How do you grip a surface where charged groups and greasy side chains sit side by side? This site on zebrafish WD repeat domain-containing protein 83 (wdr83) is built mostly from loops, and it mixes aspartates and lysines with valine, leucine and proline. A binder has to cover the nonpolar parts while leaving each charge with either water or a polar partner.

The target sequence is: MAFPQPRPQAPQLPQHLWRTVDCQQGAVRAVRFNADGNYLLTCGSDKSLKLWSVSRGTLLKTYSGHGYEVLDADGSYDNSQLCSCSSDKTVILWDVASGQVTRKLRGHAGKVNCVQFNEEATVMLSGSIDGTVRCWDTRSRRMEPIQILDESQDGISSLKVSEHELLTGSVDGRVRRYDLRMGQLQVDYIGSPITCVCFSRDGQCTLSSSLDSTVRLLDKSTGEMLGEYSGHVNKGYKLDCCLTDKDTHVLSCSEDGHVYYWDLVEGSLTLKLPVGKAVVQSLSFHPTEPRLLTSMEGRVQVWGAEPEDAAENES

Our binder is a nanobody of 123 residues, which starts as: QVQLVETGGGLVQPGGSLRLSCTASGFTFALYMMNWVRQAPGKGLEWLSGISAGHSFTYYADSVKGRFTISRDNAKNTLYLQMNSLQPDDTAVYFCARLPDEWDIFSGYFDYWGQGTQVTVSS

This is the structural model for those sequences.
């Protein structure tokens, strides 16, 4: 006997195109929501960083100061500051309102792949192909890092900060989790160059993507593999992965022009979202809503869980 | 200027071994994935092997897997290829090549090449 057909309880997944932005920045290497999800950042191969309104799709400001392509960026929790990193080996701290460079930080020996503020925006953390993570004090006039982490045997591809923990992914095939207050380090060996790492929203799991075209979910405390997600193509690009706003699905970029969604628990493919015919380089999931950013070549797209509503675009 | 100089080629009998070296200058060698590529007479380029900047991973084409071993010494700015069980169809000019982006290891695009060293396998 079948149960009565329930109300649709499908997860609210961003699969409806709301907006396309031609950024005019060359290739967009990274796309990022700001902390509240109302703005987005685009990192251009033309050396520019741009800030946009998500709801209106309009350019708000351009930040120029990097000498080569911009590879990653982050916004502070209070929307007062941005940080960015580049192939020019620098990290820049920006004042959002004025567009002025507050600090241009040197010291990395090679291109800087990733950058993020800590939650309080008192520290910026950067990861480079030189195999180091460098910690920079945002409040000080000092131009030297306050800490250098050099445990990695190869380049750093991705980093994320949550409370007092730092999660890093390296080309050496390892995911490292630093407890910066207790001075502890835990290492999980994945066995293929890591392209992206992140925490689950509840803080209990870590997610990693690697060049063996596999995304893996691990229990943070034990290191036990809880899930393994494949079928996409990740063989030669630093592609992003993430979890949905409510930790229901795993997402990954793919070289075949799609974003893949898997059910977190069952591991089954739920959606293969067609973005285009080129590599989907970057994605970012909204902090609290089912909304997704994708980048492919010079184009950024905003995806929502429902067909676009004019009231949602008035913000 | 970026320079890559291969040495160690020569004539060897079938079943023999050679060790190729590539000395790098003009860039920070330890930051780049390095590769070996060969070109047999009258044929196109064939990628053989690659090694990550920090030695964490090595990669091999199926045609040489188990016979060739790539290694590097970052303190000496030198890339190596140990070639064992050589056969006549291994006769080629062997090049070392630099990969400009460590993430695109399968594109086959290399931004700097050495001039090559000749390996001849014959009785």
């Amino acid at each position: 006997m079948a149960f009565p057909q329930p109300r649709p309880q499908a997860p609210q997944l961003p699969q409806h195109l709301w907006r396309t932005v031609d950024c005019q920045q060359g290739a967009v290497r990274a796309v990022r929501f700001n902390a509240d999800g109302n703005y987005l950042l685009t990192c251009g191969s033309d050396k520019s960083l741009k800030l946009w309104s998500v709801s209106r799709g309009t350019l708000l400001k351009t930040y120029s100061g990097h000498g080569y392509e911009v590879l990653d960026a982050d916004g502070s929790y209070d929307n007062s500051q941005l940080c960015s990193c580049s192939s020019d080996k620098t990290v820049i701290l920006w004042d959002v309102a004025s567009g002025q460079v507050t600090r241009k930080l040197r010291g990395h020996a090679g291109k800087v792949n990733c950058v993020q503020f800590n939650e309080e925006a008192t520290v910026m953390l950067s990861g480079s192909i030189d195999g180091t993570v460098r910690c920079w004090d945002t409040r000080s006039r000092r131009m030297e890092p306050i800490q250098i982490l050099d445990e990695s045997q190869d380049g750093i591809s991705s980093l994320k900060v949550s409370e007092h923990e730092l999660l890093t992914g390296s080309v050496d095939g390892r995911v490292r989790r630093y407890d910066l207050r207790m001075g502890q380090l835990q290492v999980d060996y994945i066995g293929s160059p890591i392209t992206c790492v992140c925490f689950s929203r509840d803080g209990q799991c870590t997610l990693s993507s690697s060049l063996d075209s596999t995304v893996r979910l691990l229990d943070k405390s034990t290191g036990e593999m809880l899930g393994e997600y494949s079928g996409h193509v990740n063989k030669g690009y630093k592609l992003d992965c993430c979890l949905t706003d409510k930790d229901t699905h795993v997402l990954s970029c793919s070289e075949d022009g799609h974003v893949y969604y898997w059910d977190l628990v069952e591991g089954s493919l739920t959606l293969k979202l067609p973005v285009g015919k080129a590599v989907v380089q970057s994605l970012s999931f909204h902090p609290t809503e089912p909304r997704l950013l994708t980048s492919m070549e010079g184009r950024v797209q905003v995806w929502g869980a429902e067909p676009e509503d004019a009231a949602e675009n008035e913000s | 200027q970026v320079q890559l100089v291969e040495t160690g080629g020569g004539l060897v009998q079938p079943g023999g071994s050679l060790r190729l070296s590539c000395t790098a200058s003009g860039f920070t060698f330890a930051l780049y994935m390095m590769n070996w590529v060969r070109q047999a007479p009258g044929k196109g380029l064939e990628w053989l092997s690659g090694i990550s900047a920090g030695h964490s991973f090595t990669y091999y084409a199926d045609s040489v897997k188990g016979r060739f071993t790539i290694s590097r010494d970052n303190a000496k700015n030198t890339l190596y290829l140990q070639m064992n069980s050589l056969q006549p169809d291994d006769t080629a000019v062997y090049f070392c090549a630099r990969l400009p982006d460590e993430w695109d290891i399968f594109s086959g695009y290399f931004d700097y090449w050495g001039q090559g060293t000749q390996v001849t396998v014959s009785s």

Residues are numbered sequentially along each chain, without an antibody numbering scheme. Every structure and every effect on binding here comes from computation, not experiment.

At the start, the binder's CDR2 loop hydrogen bonds to target D154 through S52, A53, G54 and S56. In CDR1, L31 rests against target A109, I129 and D130. In CDR3, D101 forms a salt bridge with target K111, and W103 lies among target residues including V171, L211 and Y237. Each round mutates the best design so far, called the baseline, and is compared with it.

Round 1 changes M to F at position 33 and G to K at position 54: predicted binding deteriorates. Binder M33 has no consistent contact, while the backbone of G54 hydrogen bonds to target D154. The variant cannot be placed reliably on the target, so there are no new contacts to inspect, and neither mutation can be blamed alone.

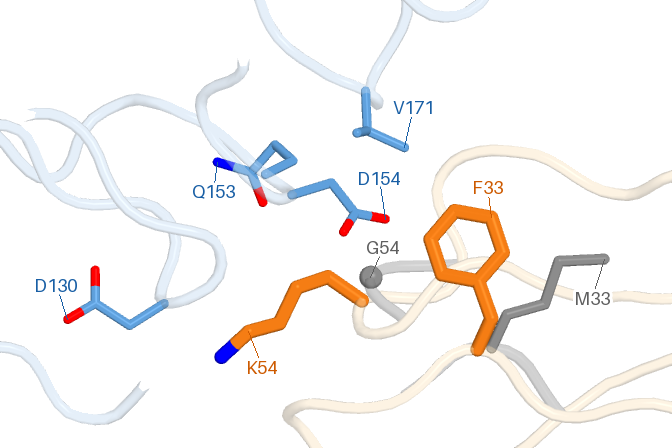
G to K at position 54 and M to F at position 33, with old side chains in gray, new ones in orange, and target D130, Q153, D154 and V171 in blue. Dashes in these pictures mark polar contacts in a single prediction; the discussion ignores those that don't recur across predictions.

Round 2 brings M to W at position 33 and I to M at position 105, which in silico should raise affinity. The large indole of W33 reaches target V171, while M105 brushes target L211, K235 and G236, where isoleucine only grazed K235. Binder E102 gains a salt bridge with target K111, and W103 loses contact with target I194. Covering the nonpolar valine plausibly helps, though the two mutations are not tested separately. Both enter the baseline.

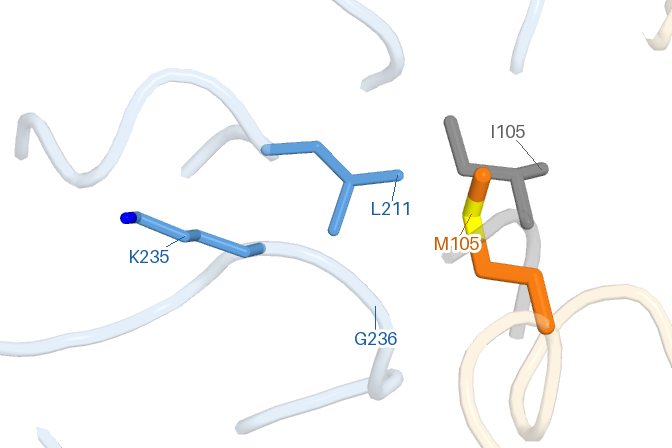
I to M at position 105, beside target L211, K235 and G236.

In round 3, the variant with L to K at position 31 is predicted to bind far worse. Leucine sits against target A109, I129 and D130, whereas lysine yields no dependable binding geometry. This partly nonpolar patch may be a poor home for a charge, even with an aspartate nearby.

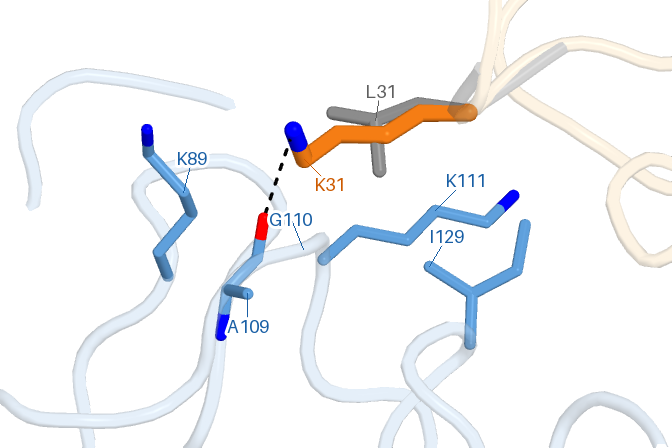
L to K at position 31, with the old binder overlaid on the new pose, near target A109, G110, K111 and I129.

Round 4 sets S to N at position 56 against the baseline, and computed binding is far inferior. Serine hydrogen bonds to target D154 through both backbone and hydroxyl, and touches target D172. With asparagine, the modelled complex becomes uncertain. Its longer amide may be unable to reproduce the hydroxyl's geometry.

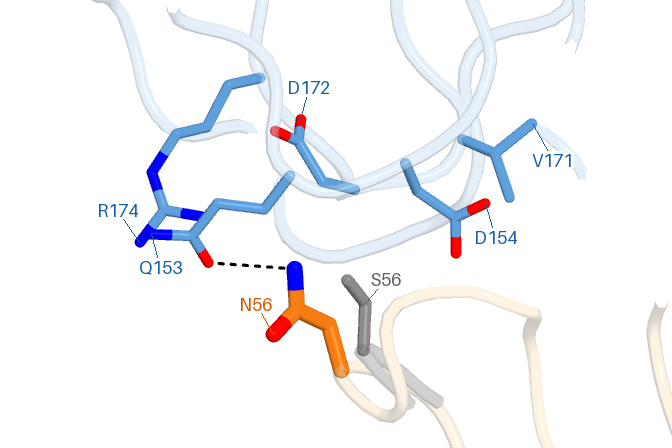
S to N at position 56, with target Q153, D154, D172 and R174.

In round 5, the predicted verdict on S to T at position 56 is greatly improved binding. Threonine keeps serine's interactions and adds packing against target Q153 and D154. The backbone of binder H55 now bonds to D154 too, although binder F57 lets go of target D172, G173 and G191. The likely lesson is that threonine preserves the hydroxyl while its extra methyl fills space and steadies the loop. T56 is carried forward.

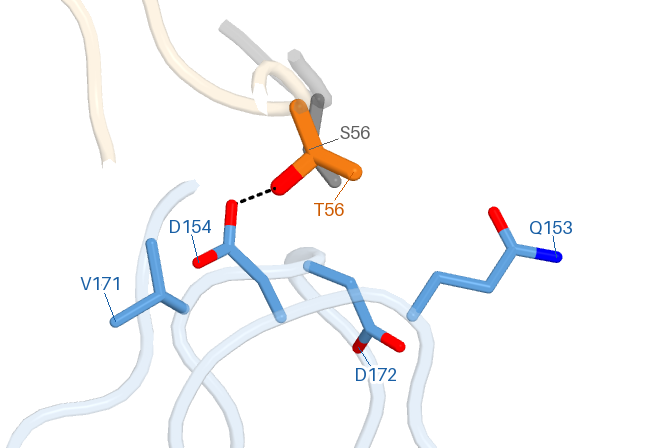
S to T at position 56, with target Q153, D154, V171 and D172.

Round 6 changes A to R at position 53 and W to Q at position 103: predicted binding deteriorates sharply. In the baseline, A53 only skims target I129 and D154, while W103 spreads across target S157, V171, L211, Y237 and K238. The variant has no trustworthy placement. Crowding in CDR2, loss of the broad aromatic surface, or both could be responsible.

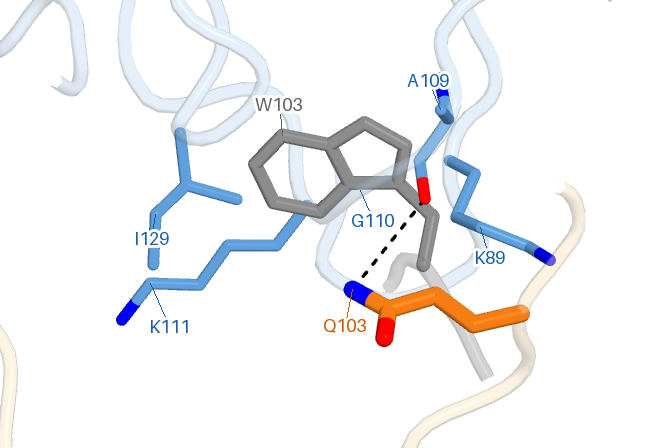
W to Q at position 103, with the old binder overlaid on the new pose, and target K89, A109, K111 and I129.

Round 7 pairs F to I at position 57 with P to Q at position 100, which in silico should lower affinity considerably. Isoleucine keeps phenylalanine's contact with target P193 but trades target L211 for V171, and glutamine loses proline's faint touch on target K111. Binder S107 gains a hydrogen bond to target Y237, yet H55 and T56 lose their backbone bonds to target D154. That loosening of CDR2 may be the cost, whichever mutation causes it.

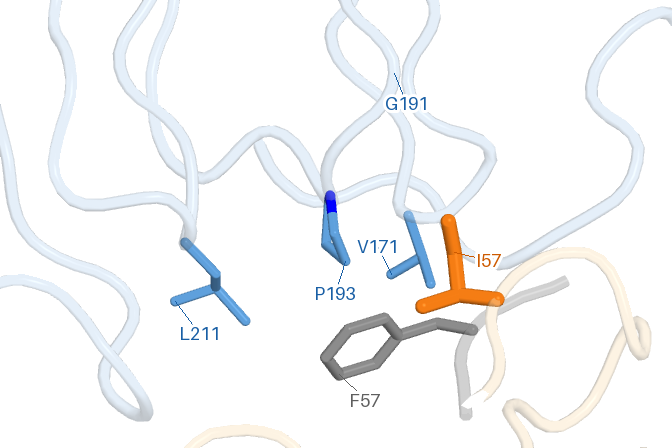
F to I at position 57, with target V171, G191, P193 and L211.

In round 8, the variant with W to Y at position 103 is modelled to bind worse. Tyrosine still meets target S157 and K238 and adds a hydrogen bond to target N113, but it gives up V171, L211 and Y237. Gains elsewhere, including a salt bridge from binder D101 to target R29, do not make up the difference. The larger ring system's nonpolar coverage seems to matter more.

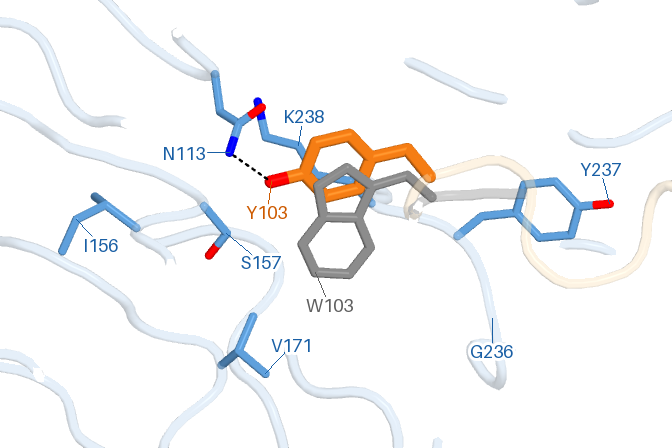
W to Y at position 103, among target N113, S157, V171, Y237 and K238.

Round 9 compares W to Y at position 33 with the baseline, and predicted binding proves far inferior. Both rings touch target V171, so that contact alone does not explain the gap. CDR2 changes, however: F57 gains contact with target V171, D172 and G173, T56 leaves target Q153, and H55 and T56 lose their backbone bonds to target D154. Tryptophan may help hold the neighboring loop in place.

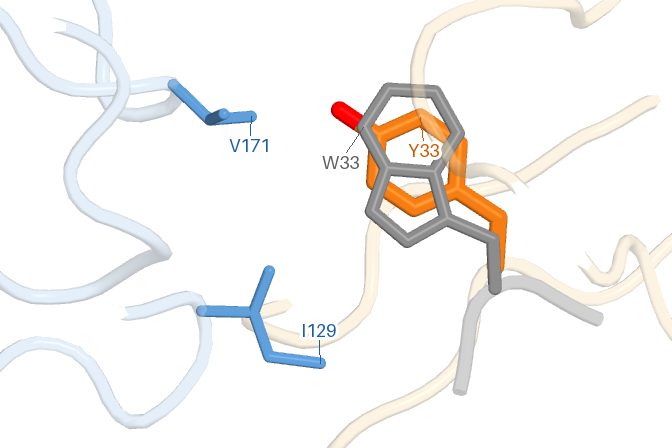
W to Y at position 33, beside target I129 and V171.

In round 10, the computed verdict on G to V at position 54 is greatly reduced binding. Glycine offers its backbone to target D154, and with valine no convincing complex emerges. The turn probably benefits from glycine's small size and its freedom to adopt backbone angles that strain other residues.

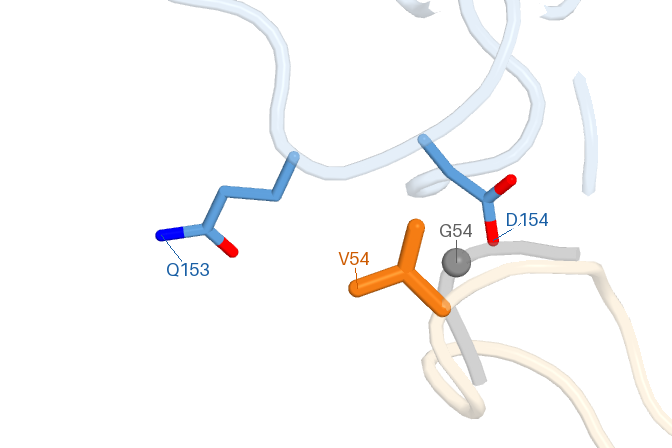
G to V at position 54, beside target Q153 and D154.

Round 11 changes L to M at position 31 and F to Y at position 57: predicted binding improves. Methionine, flexible and still nonpolar, keeps target A109 and D130 and exchanges I129 for G110. Tyrosine lies against target P193 and L211 just as phenylalanine did, and binder M105 settles onto target L211. These modest shifts do not reveal which mutation helps. Both join the baseline.

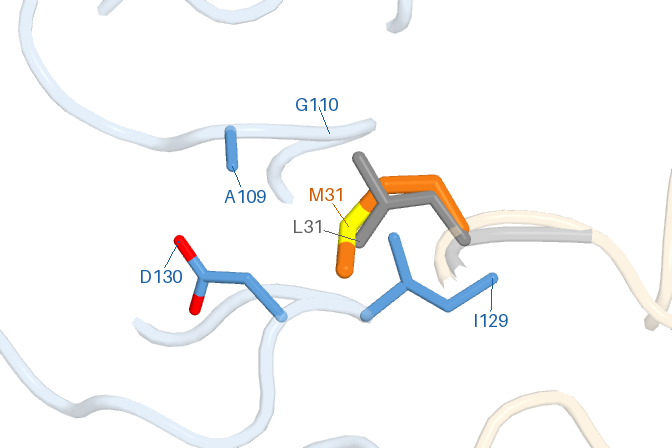
L to M at position 31, with target A109, G110, I129 and D130.

Round 12 combines G to T at position 54 with W to S at position 103, which in silico should lower affinity steeply. The variant's position on the target is unresolved. Threonine adds a branch where glycine's backbone meets target D154, and serine is too small to span tryptophan's patch around target V171, L211 and Y237. Either could account for the loss.

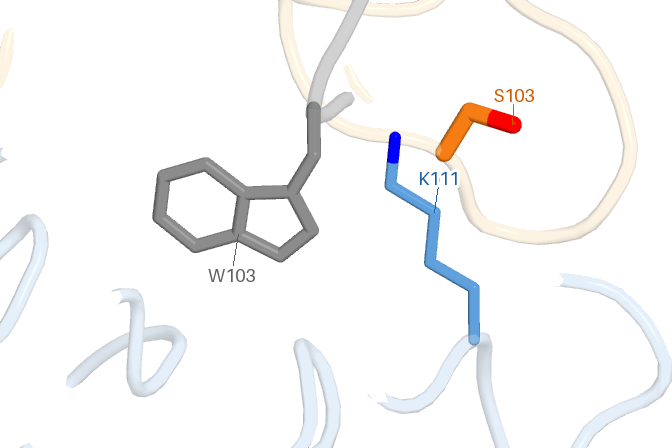
W to S at position 103, with the old binder overlaid on the new pose, and target K111.

In round 13, the variant with G to R at position 54 and W to Q at position 103 is expected to bind far worse. Arginine retains the backbone bond to target D154 and adds a hydrogen bond to the backbone of target D130. Glutamine bonds to target N113 but keeps only K238 of tryptophan's packing partners. Binder H55 loses its bond to D154, M105 leaves target L211, and D101 pairs with target R29 while approaching the like charge of target E69. The new polar contacts appear to be a poor exchange for the lost packing.

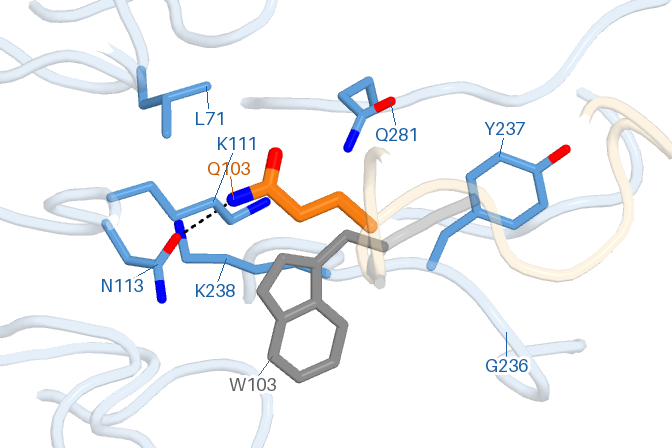
W to Q at position 103, with target K111, N113, Y237 and K238.

Round 14 weighs Y to R at position 57 and F to Q at position 106 against the baseline, and computed binding is far inferior. Arginine stays on target P193 and hydrogen bonds to the target backbone at V171, D172 and G191, but leaves L211. Residue 106 moves from target G236 to Y237. Meanwhile, binder H55 and D104 lose their bonds to target D154 and Y237 respectively, and W103 slips off target L211. The disruption across both loops probably outweighs the added bonds.

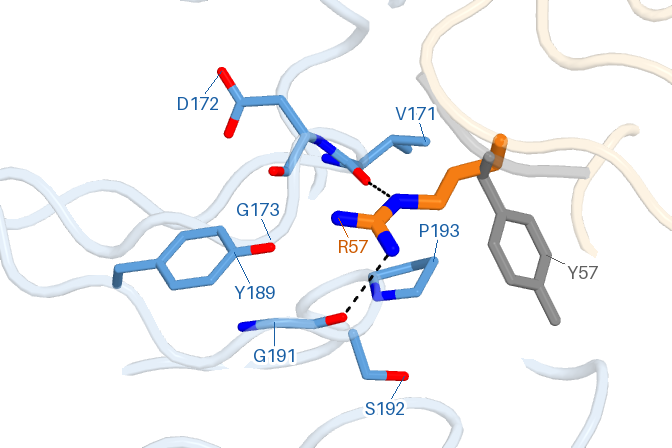
Y to R at position 57, with target V171, D172, G191 and P193.

The best design overall is the one from round 11, which carries M31, W33, T56, Y57 and M105. It is predicted to bind far better than the start, and its interface is modelled with confidence.

Its sequence is: QVQLVETGGGLVQPGGSLRLSCTASGFTFAMYWMNWVRQAPGKGLEWLSGISAGHTYTYYADSVKGRFTISRDNAKNTLYLQMNSLQPDDTAVYFCARLPDEWDMFSGYFDYWGQGTQVTVSS

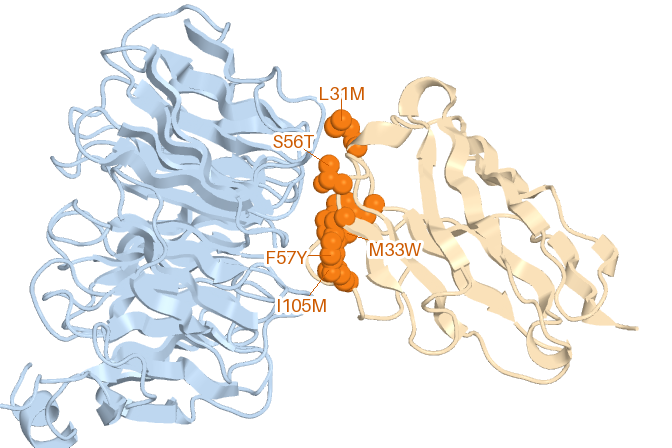
The whole final complex, with the target in pale blue, the binder in pale orange, and side chains that differ from the start as orange spheres.

So what does this target want? The predictions favor a compact CDR2 that surrounds target D154 with backbone and hydroxyl hydrogen bonds, using S52, glycine at 54 and threonine at 56. They favor tryptophan at binder positions 33 and 103, both touching target V171, and tyrosine falls short at each. The best design also pairs D101 and E102 with target K111. Methionines at 31 and 105 and an aromatic ring at 57 fit well, although that evidence comes from paired mutations.

The predictions argue against lysine at 31, asparagine at 56, bulk at 54 and smaller, more polar residues at 103. At this site, be wary of any new hydrogen bond that comes at the price of nonpolar packing or of the backbone's hold on target D154.